The target is GlbO, a bacterial group 2 truncated hemoglobin.

Its sequence is: MGEDGPVGTPETFYDAVGGEETFRRIVGRFYEEVAKDEMLRALYPEEDLGPAEDRLRLFLMQYWGGPHTYSEQRGHPRLRMRHAPFVIGPLQRDAWLRCMRIAVDEAGIAEPYRTQLWEYLEMAANSMLNSFV

The starting design is a minibinder of 69 residues: ERERERERERERLRRQRRRLLRRMLRPPGEFDADAPEGETEDERMDRFLFHLIAAVFGEEVADAFMALL

Here is the predicted structure of the unmutated complex.
Amino acid sequence: MGEDGPVGTPETFYDAVGGEETFRRIVGRFYEEVAKDEMLRALYPEEDLGPAEDRLRLFLMQYWGGPHTYSEQRGHPRLRMRHAPFVIGPLQRDAWLRCMRIAVDEAGIAEPYRTQLWEYLEMAANSMLNSFV
Amino acid sequence: ERERERERERERLRRQRRRLLRRMLRPPGEFDADAPEGETEDERMDRFLFHLIAAVFGEEVADAFMALL
């Protein structure tokens, strides 16, 4: 039944959810909420969250089947800009998920893709914990 | 009191939790372009975790985070 249509069936999750524009909405909205959350904002050294927004957008686009721009633009060799380790604990995880829930729910993603994306993001947030009290 | 034994058990549980969490990340192969020769599966998961944290918080935070693991 795969006839030759002018617009093909989405081949990836990325395409199915609306491609780059959808990830721009998610990550843009997420960082709007991060900017208002004092605890999360403190984890970002940059005065402008634009670069953080670009990094996360490109990573997620690549993870879900979009362009490989993230890997093509991998950063410079490691820079040791901080003297103290960063601690990501349950409070930071919960704040991150709160901001991300708003962003995901507002992006207009159809089911079941919205739930699939959310479940991965929740798992990813738990993977970033380095403090388990 | 066997504080050393309790500390070893907590460390064992932390390592086990980390392995379980990393397996759930399921990194796609597109993230393997910089994989070193002879990389184990645990090392591959750690490298992907670095990329995830770097994407979220930047490479400086990722370096500091990985030093705590």

The site on GlbO is largely helical. It presents aromatic and aliphatic side chains, including Y31, L56, F59, Y63, Y70, W96, M123 and M128, while loops contribute residues such as Y44, H68, F86 and L129 to F132. The binder meets this surface with three helices and the loop between helices 1 and 2. Each variant is compared with its parent, the best design up to that point. All structures and binding outcomes described here are computed predictions, not measurements.

## Variant 1: L25K

Predicted binding strength for the L25K variant seems level with that of the starting design. In the binder's loop, L25 rests against target A124 and S127, and its backbone hydrogen bonds to Y63 and Y120. Lysine keeps no stable contact, but binder E9 and L13 now reach target F132, which may offset the loss. The mutation is not retained.

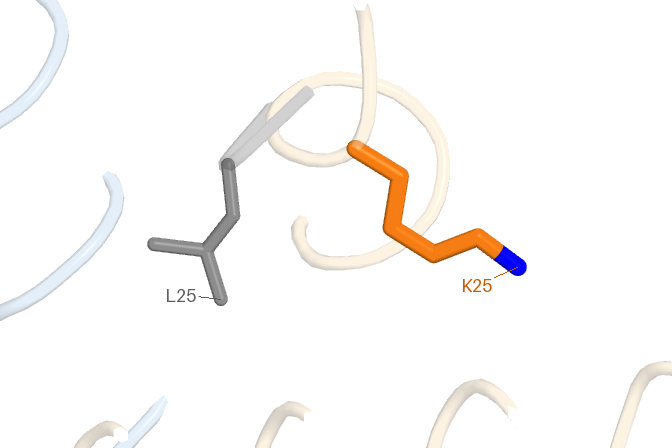
L25K, with the old binder laid onto the new pose, the old side chain gray and the new one orange; target residues, blue in close-ups, are too distant to appear here. Only one of the repeated predictions is pictured each time, with dashes for its possible hydrogen bonds; some don't hold up in repeat predictions, and the text doesn't count them.

## Variant 2: I53E

The I53E variant is predicted to lose a great deal of affinity for the target. I53, in binder helix 2, lies against target M128, whereas the variant cannot be placed on GlbO with confidence. A likely reason is the cost of stripping water from a carboxylate to set it beside a nonpolar methionine.

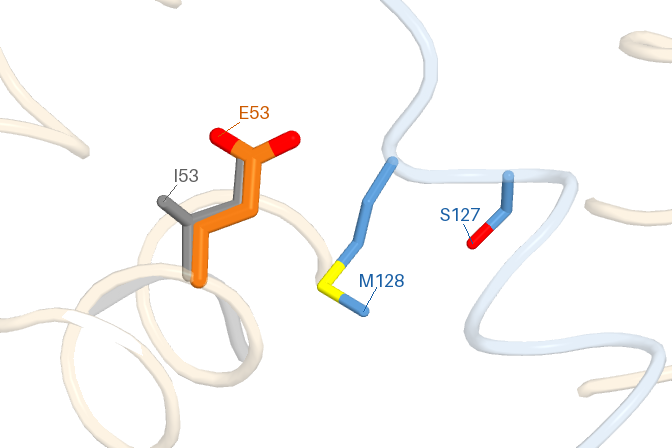
I53E, shown with target S127 and M128.

## Variant 3: A55V

With A55V, the modelled complex seems far more loosely bound. The methyl group of binder A55, also in helix 2, touches target F59, and with valine no reliable arrangement of the complex emerges. As both residues are nonpolar, the bulk and branching of valine are the probable difficulty.

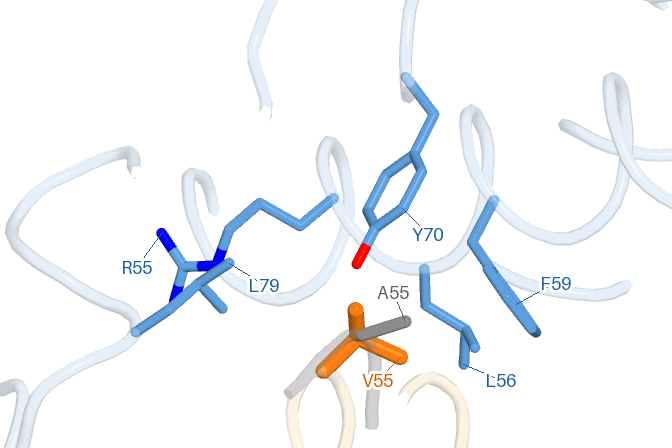
A55V among target R55, L56, F59, Y70 and L79.

## Variant 4: A54L

For the neighbouring mutation A54L, predicted binding improves. Leucine keeps the backbone hydrogen bond that alanine makes to target R55, so the local contacts do not explain the gain. Elsewhere, binder L21, L49 and I53 pick up target N130, M128 and F132 respectively, while binder F65 leaves M128, L129 and N130. The benefit may come from this redistribution of packing. A54L is carried forward in the new parent.

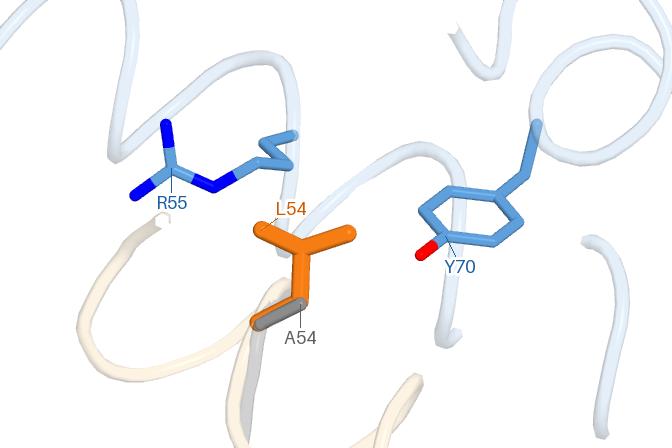
A54L beside target R55 and Y70.

## Variant 5: Q16F

Introduced into the parent, Q16F produces no net change in computed binding. Neither glutamine nor phenylalanine at this position in binder helix 1 makes a lasting contact with GlbO. The added ring apparently has no surface to cover, and the parent stays as it is.

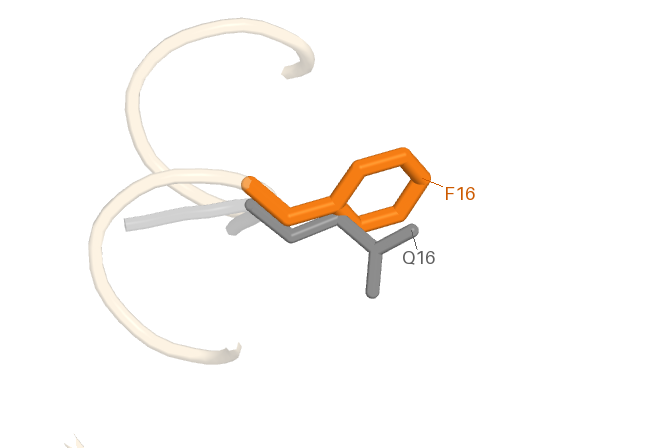
Q16F, with no target residue near enough to be drawn.

## Variant 6: L68T

Modelled binding strength for the L68T variant seems about equal to the parent's. L68, near the end of binder helix 3, packs against target F132, while the smaller, more polar threonine only grazes S131. Binder E30 also gains a backbone hydrogen bond to target S71. The leucine contact appears either minor or readily compensated, and the mutation is not kept.

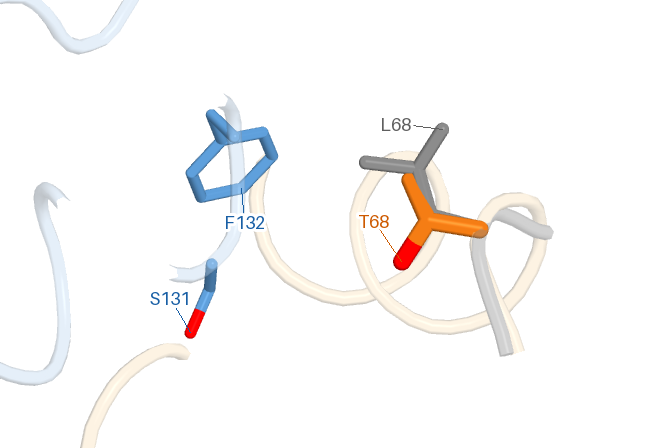
L68T next to target S131 and F132.

## Variant 7: V56I

The V56I variant is expected to lose much of the parent's affinity. In binder helix 2, V56 packs against target W96 and M128 and makes backbone hydrogen bonds to Y31 and Y44. Isoleucine keeps all of these, and the only loss is between binder E60 and target F86, so the contacts hardly explain so large an effect. One possibility is that valine already fills the space and an extra carbon strains the fit.

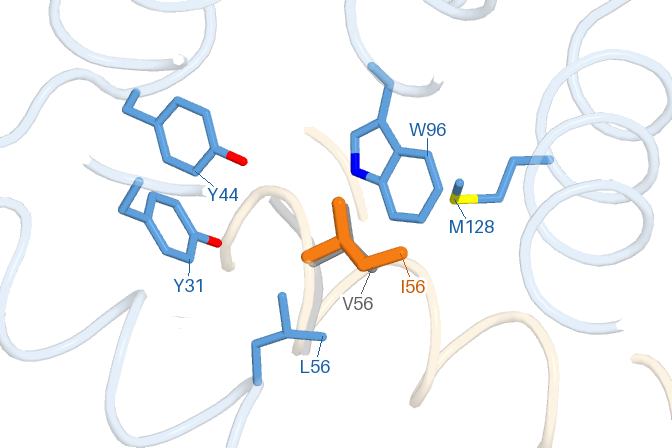
V56I surrounded by target Y31, Y44, L56, W96 and M128.

## Variant 8: D63W

With D63W, the predicted complex seems just as tightly bound. D63 in binder helix 3 forms a salt bridge with target R80, which tryptophan exchanges for packing against P77 and L79. The binder shifts, bringing its E9 and L13 onto target F132 while its L21 and L25 lose contacts. These changes seem to cancel, and the parent is retained.

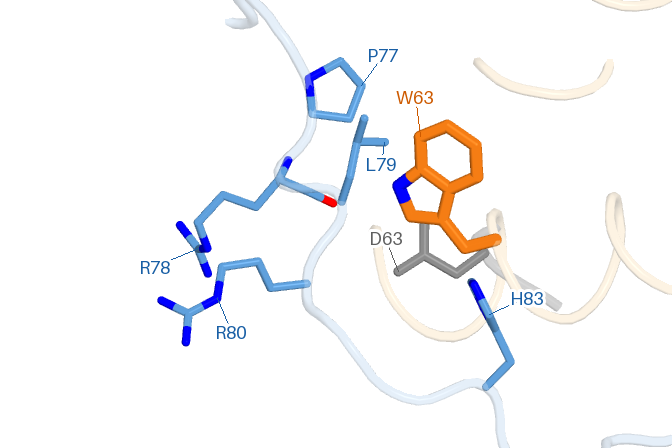
D63W with target P77, R78, L79, R80 and H83.

## Variant 9: A55L

In the case of A55L, predicted binding worsens sharply. In the parent, binder A55 sits against target L56 and F59, but leucine yields no dependable model of the complex. Its chemistry should suit these nonpolar neighbours, so the result, like that for valine, suggests a lack of room.

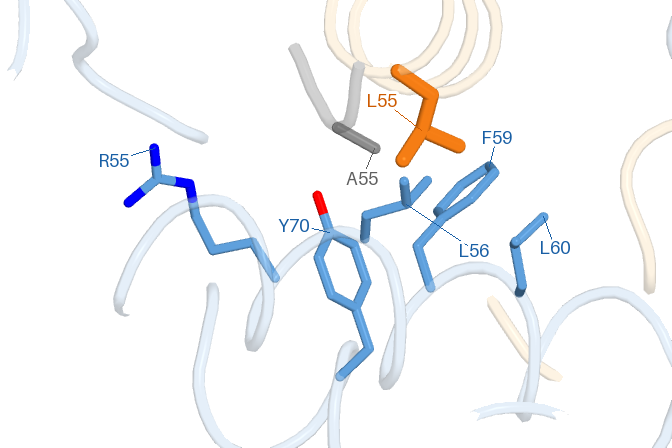
A55L among target R55, L56, F59, L60 and Y70.

## Variant 10: F31Q

Placed in the parent, F31Q produces a large loss in predicted binding. F31 extends from the binder's loop to target F59, Q62, Y63 and Y70, a mostly aromatic patch well matched to a phenyl ring. Glutamine merely brushes target E11. The binder moves, its M45 meeting target Y120, M123 and A124 as its L21, M24 and L25 lose contacts, which suggests that the ring anchors the loop.

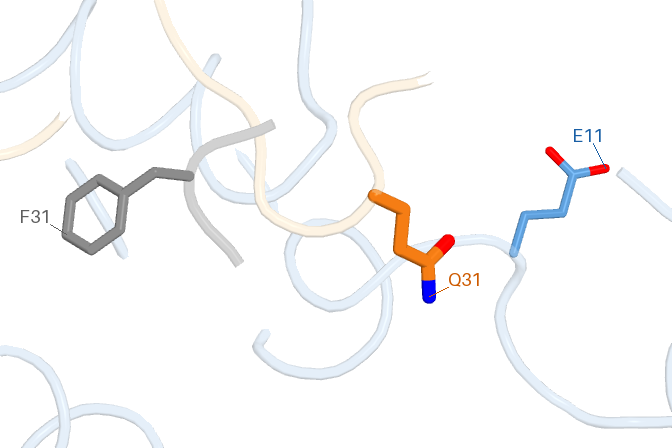
F31Q and target E11, with the old binder laid onto the new pose.

## Variant 11: L25K in the A54L background

Computed binding strength for this L25K variant seems far lower than for the parent. Binder L25 again lies against target A124 and S127, with backbone hydrogen bonds to Y63 and Y120, but lysine now leaves the binder's placement uncertain. Because the same mutation is neutral in the starting design, its cost appears to depend on context. Perhaps the compensating helix 1 contacts are less accessible once A54L is present.

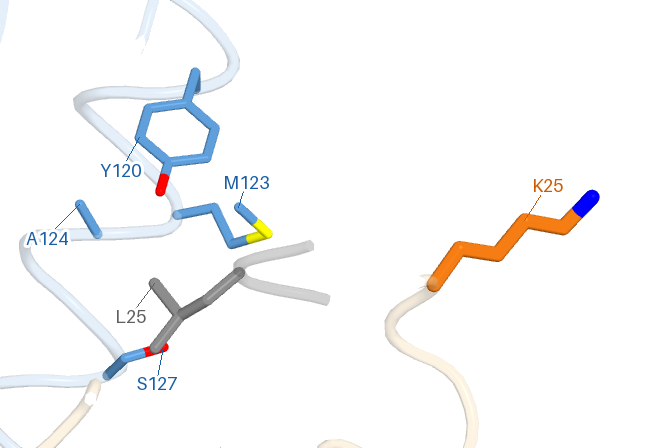
L25K laid onto the earlier design's pose, with target Y120, M123, A124 and S127.

## Variant 12: F57N

The F57N variant is predicted to suffer a large drop in affinity. F57, at the end of binder helix 2, nestles among target L43, Y44, W96 and M128. With asparagine, no convincing bound arrangement is found. A short polar amide presumably cannot replace a ring in this hydrophobic pocket.

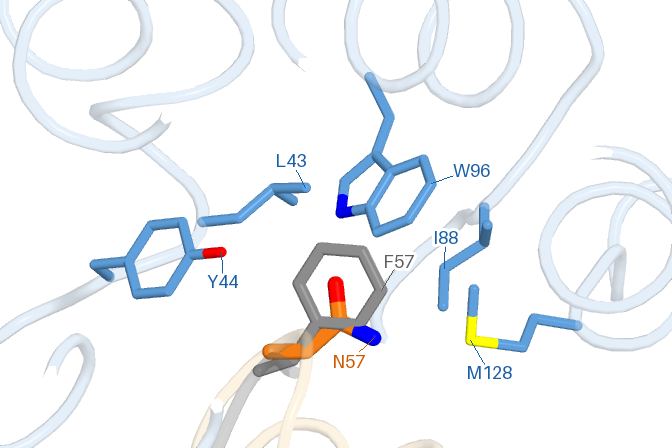
F57N with target L43, Y44, I88, W96 and M128.

## Variant 13: F31H

With F31H, the modelled complex seems more loosely bound. Histidine holds none of the phenylalanine's contacts with target F59, Q62, Y63 and Y70. The binder shifts so that its P27 and P28 meet target Y70 and F59, while its M24 leaves target M123. The penalty is milder than for glutamine, but a smaller, more polar ring still seems a poor match for this patch.

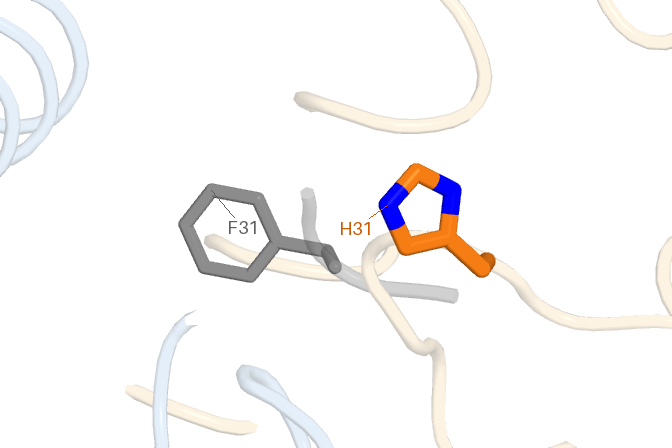
F31H, with the old binder laid onto the new pose and no target residue close enough to show.

## Variant 14: L21R

The expected consequence of L21R is that binding worsens. L21 in binder helix 1 touches target N130 and makes a backbone hydrogen bond to S127, neither of which arginine maintains. Binder R26 also loses its backbone hydrogen bond to target Y63, and binder L49 parts from M128. On an already arginine-rich helix, another charged side chain may favor solvent over the interface.

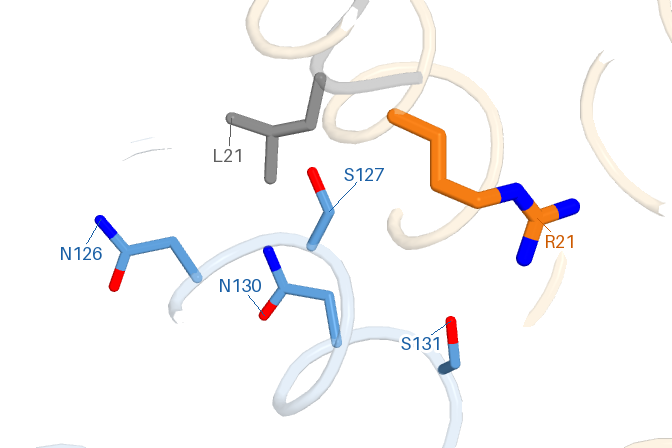
L21R near target N126, S127, N130 and S131.

## Variant 15: R26P

Introduced into the parent, R26P produces a gain in predicted binding. In the binder's loop, R26 hydrogen bonds to target Y63 through its backbone, whereas proline packs against that tyrosine. Binder L21 and L25 give up contacts, but E9 gains target F132, and L13 gains target L129 and N130. Proline restricts the backbone and offers a nonpolar ring, so it may steady the loop in a shape that also suits helix 1. R26P joins A54L in the parent.

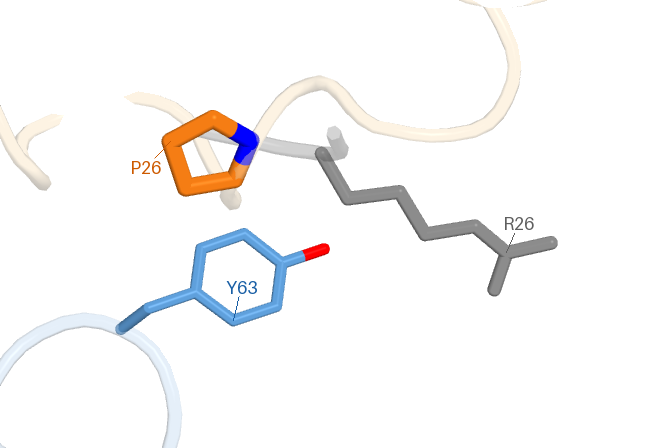
R26P and target Y63, with the old binder laid onto the new pose.

## Variant 16: A33E

Predicted binding strength for the A33E variant seems level with the new parent's. Binder A33, in the loop, has no persistent partner, while glutamate hydrogen bonds to target H68 and S71. Binder H51 also gains contact with target R74. The new hydrogen bonds may do little more than replace those made with water, and the mutation is not adopted.

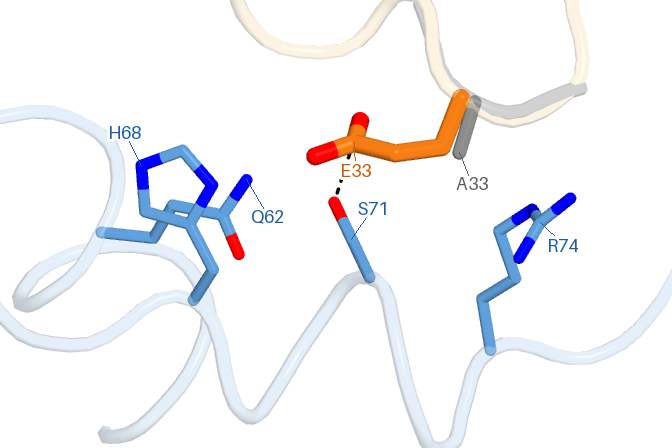
A33E with target Q62, H68, S71 and R74.

## Variant 17: L20T

The L20T variant is expected to have far less affinity than the parent. Although outside the starting interface, binder L20 now lies across target M123, N126 and S127. Threonine holds none of these, and binder A64 leaves target F86, though binder L21 gains S127. Threonine is probably too short and polar to cover this surface, and its lower helix propensity may add to the cost.

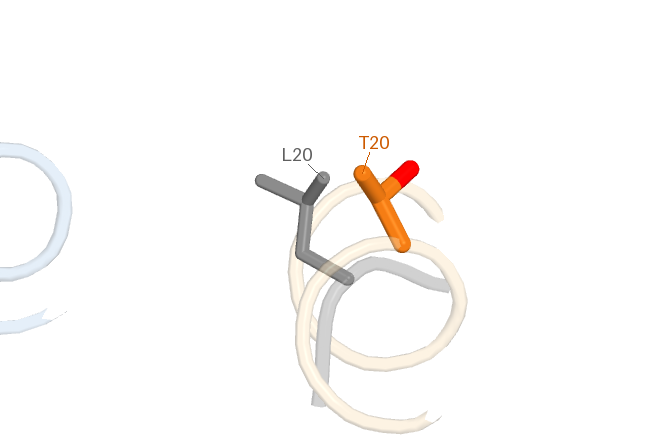
L20T, with the old binder laid onto the new pose and no target residue within drawing distance.

## Variant 18: A55V in the R26P and A54L background

With A55V in this parent, the computed complex seems more loosely bound. Valine keeps the alanine's contacts with target L56 and F59 and adds Y70. However, binder H51 loses its backbone hydrogen bond to that tyrosine, and binder E30 its hydrogen bond to target H68. The loss is smaller than in the starting design, but again suggests that extra bulk here disturbs the surrounding fit.

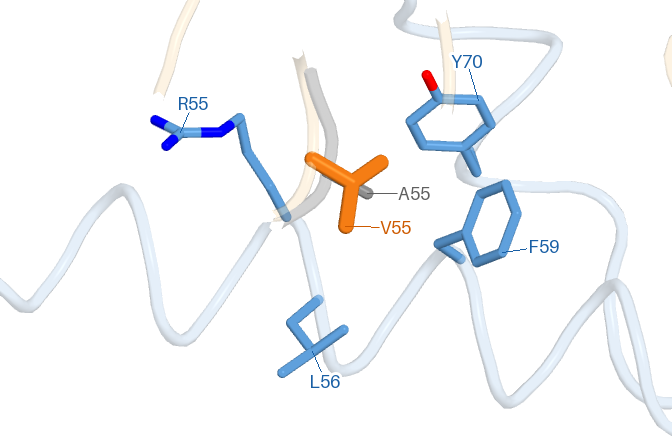
A55V against target R55, L56, F59 and Y70.

## What the predictions favor

The best design overall carries R26P and A54L, and is predicted to bind far better than the starting design, with a confidently modelled interface.

Its sequence is: ERERERERERERLRRQRRRLLRRMLPPPGEFDADAPEGETEDERMDRFLFHLILAVFGEEVADAFMALL

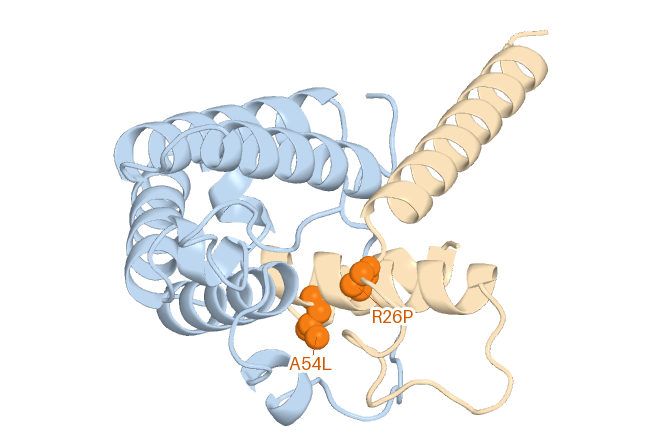
The whole final complex, with GlbO pale blue, the binder pale orange and the side chains introduced by R26P and A54L as orange spheres.

The predictions favor a closely fitted, nonpolar face on binder helix 2. I53 lies against target M128, F57 occupies the pocket around target L43 and Y44, and both are poorly replaced by the charged or polar residues tried. Size appears to matter as much as polarity, since alanine is preferred to valine or leucine at position 55, and valine to isoleucine at 56. Position 54, beside target R55, does better with leucine than with alanine.

In the binder's loop, the models favor phenylalanine at 31, against target F59, Y63 and Y70, and proline at 26, against Y63. In helix 1 they prefer leucine to threonine at 20 and to arginine at 21, while lysine at loop position 25 ranges from neutral to very costly. Positions 21 and 25 are tested only before R26P rearranges this region, so their importance may differ in the final design.

The substitutions at binder positions 16, 33, 63 and 68 bring no predicted benefit, even where they add hydrogen bonds or aromatic surface. For this site, the predictions favor keeping the hydrophobic anchors, avoiding polar replacements for them, and adding no bulk at positions 55 and 56.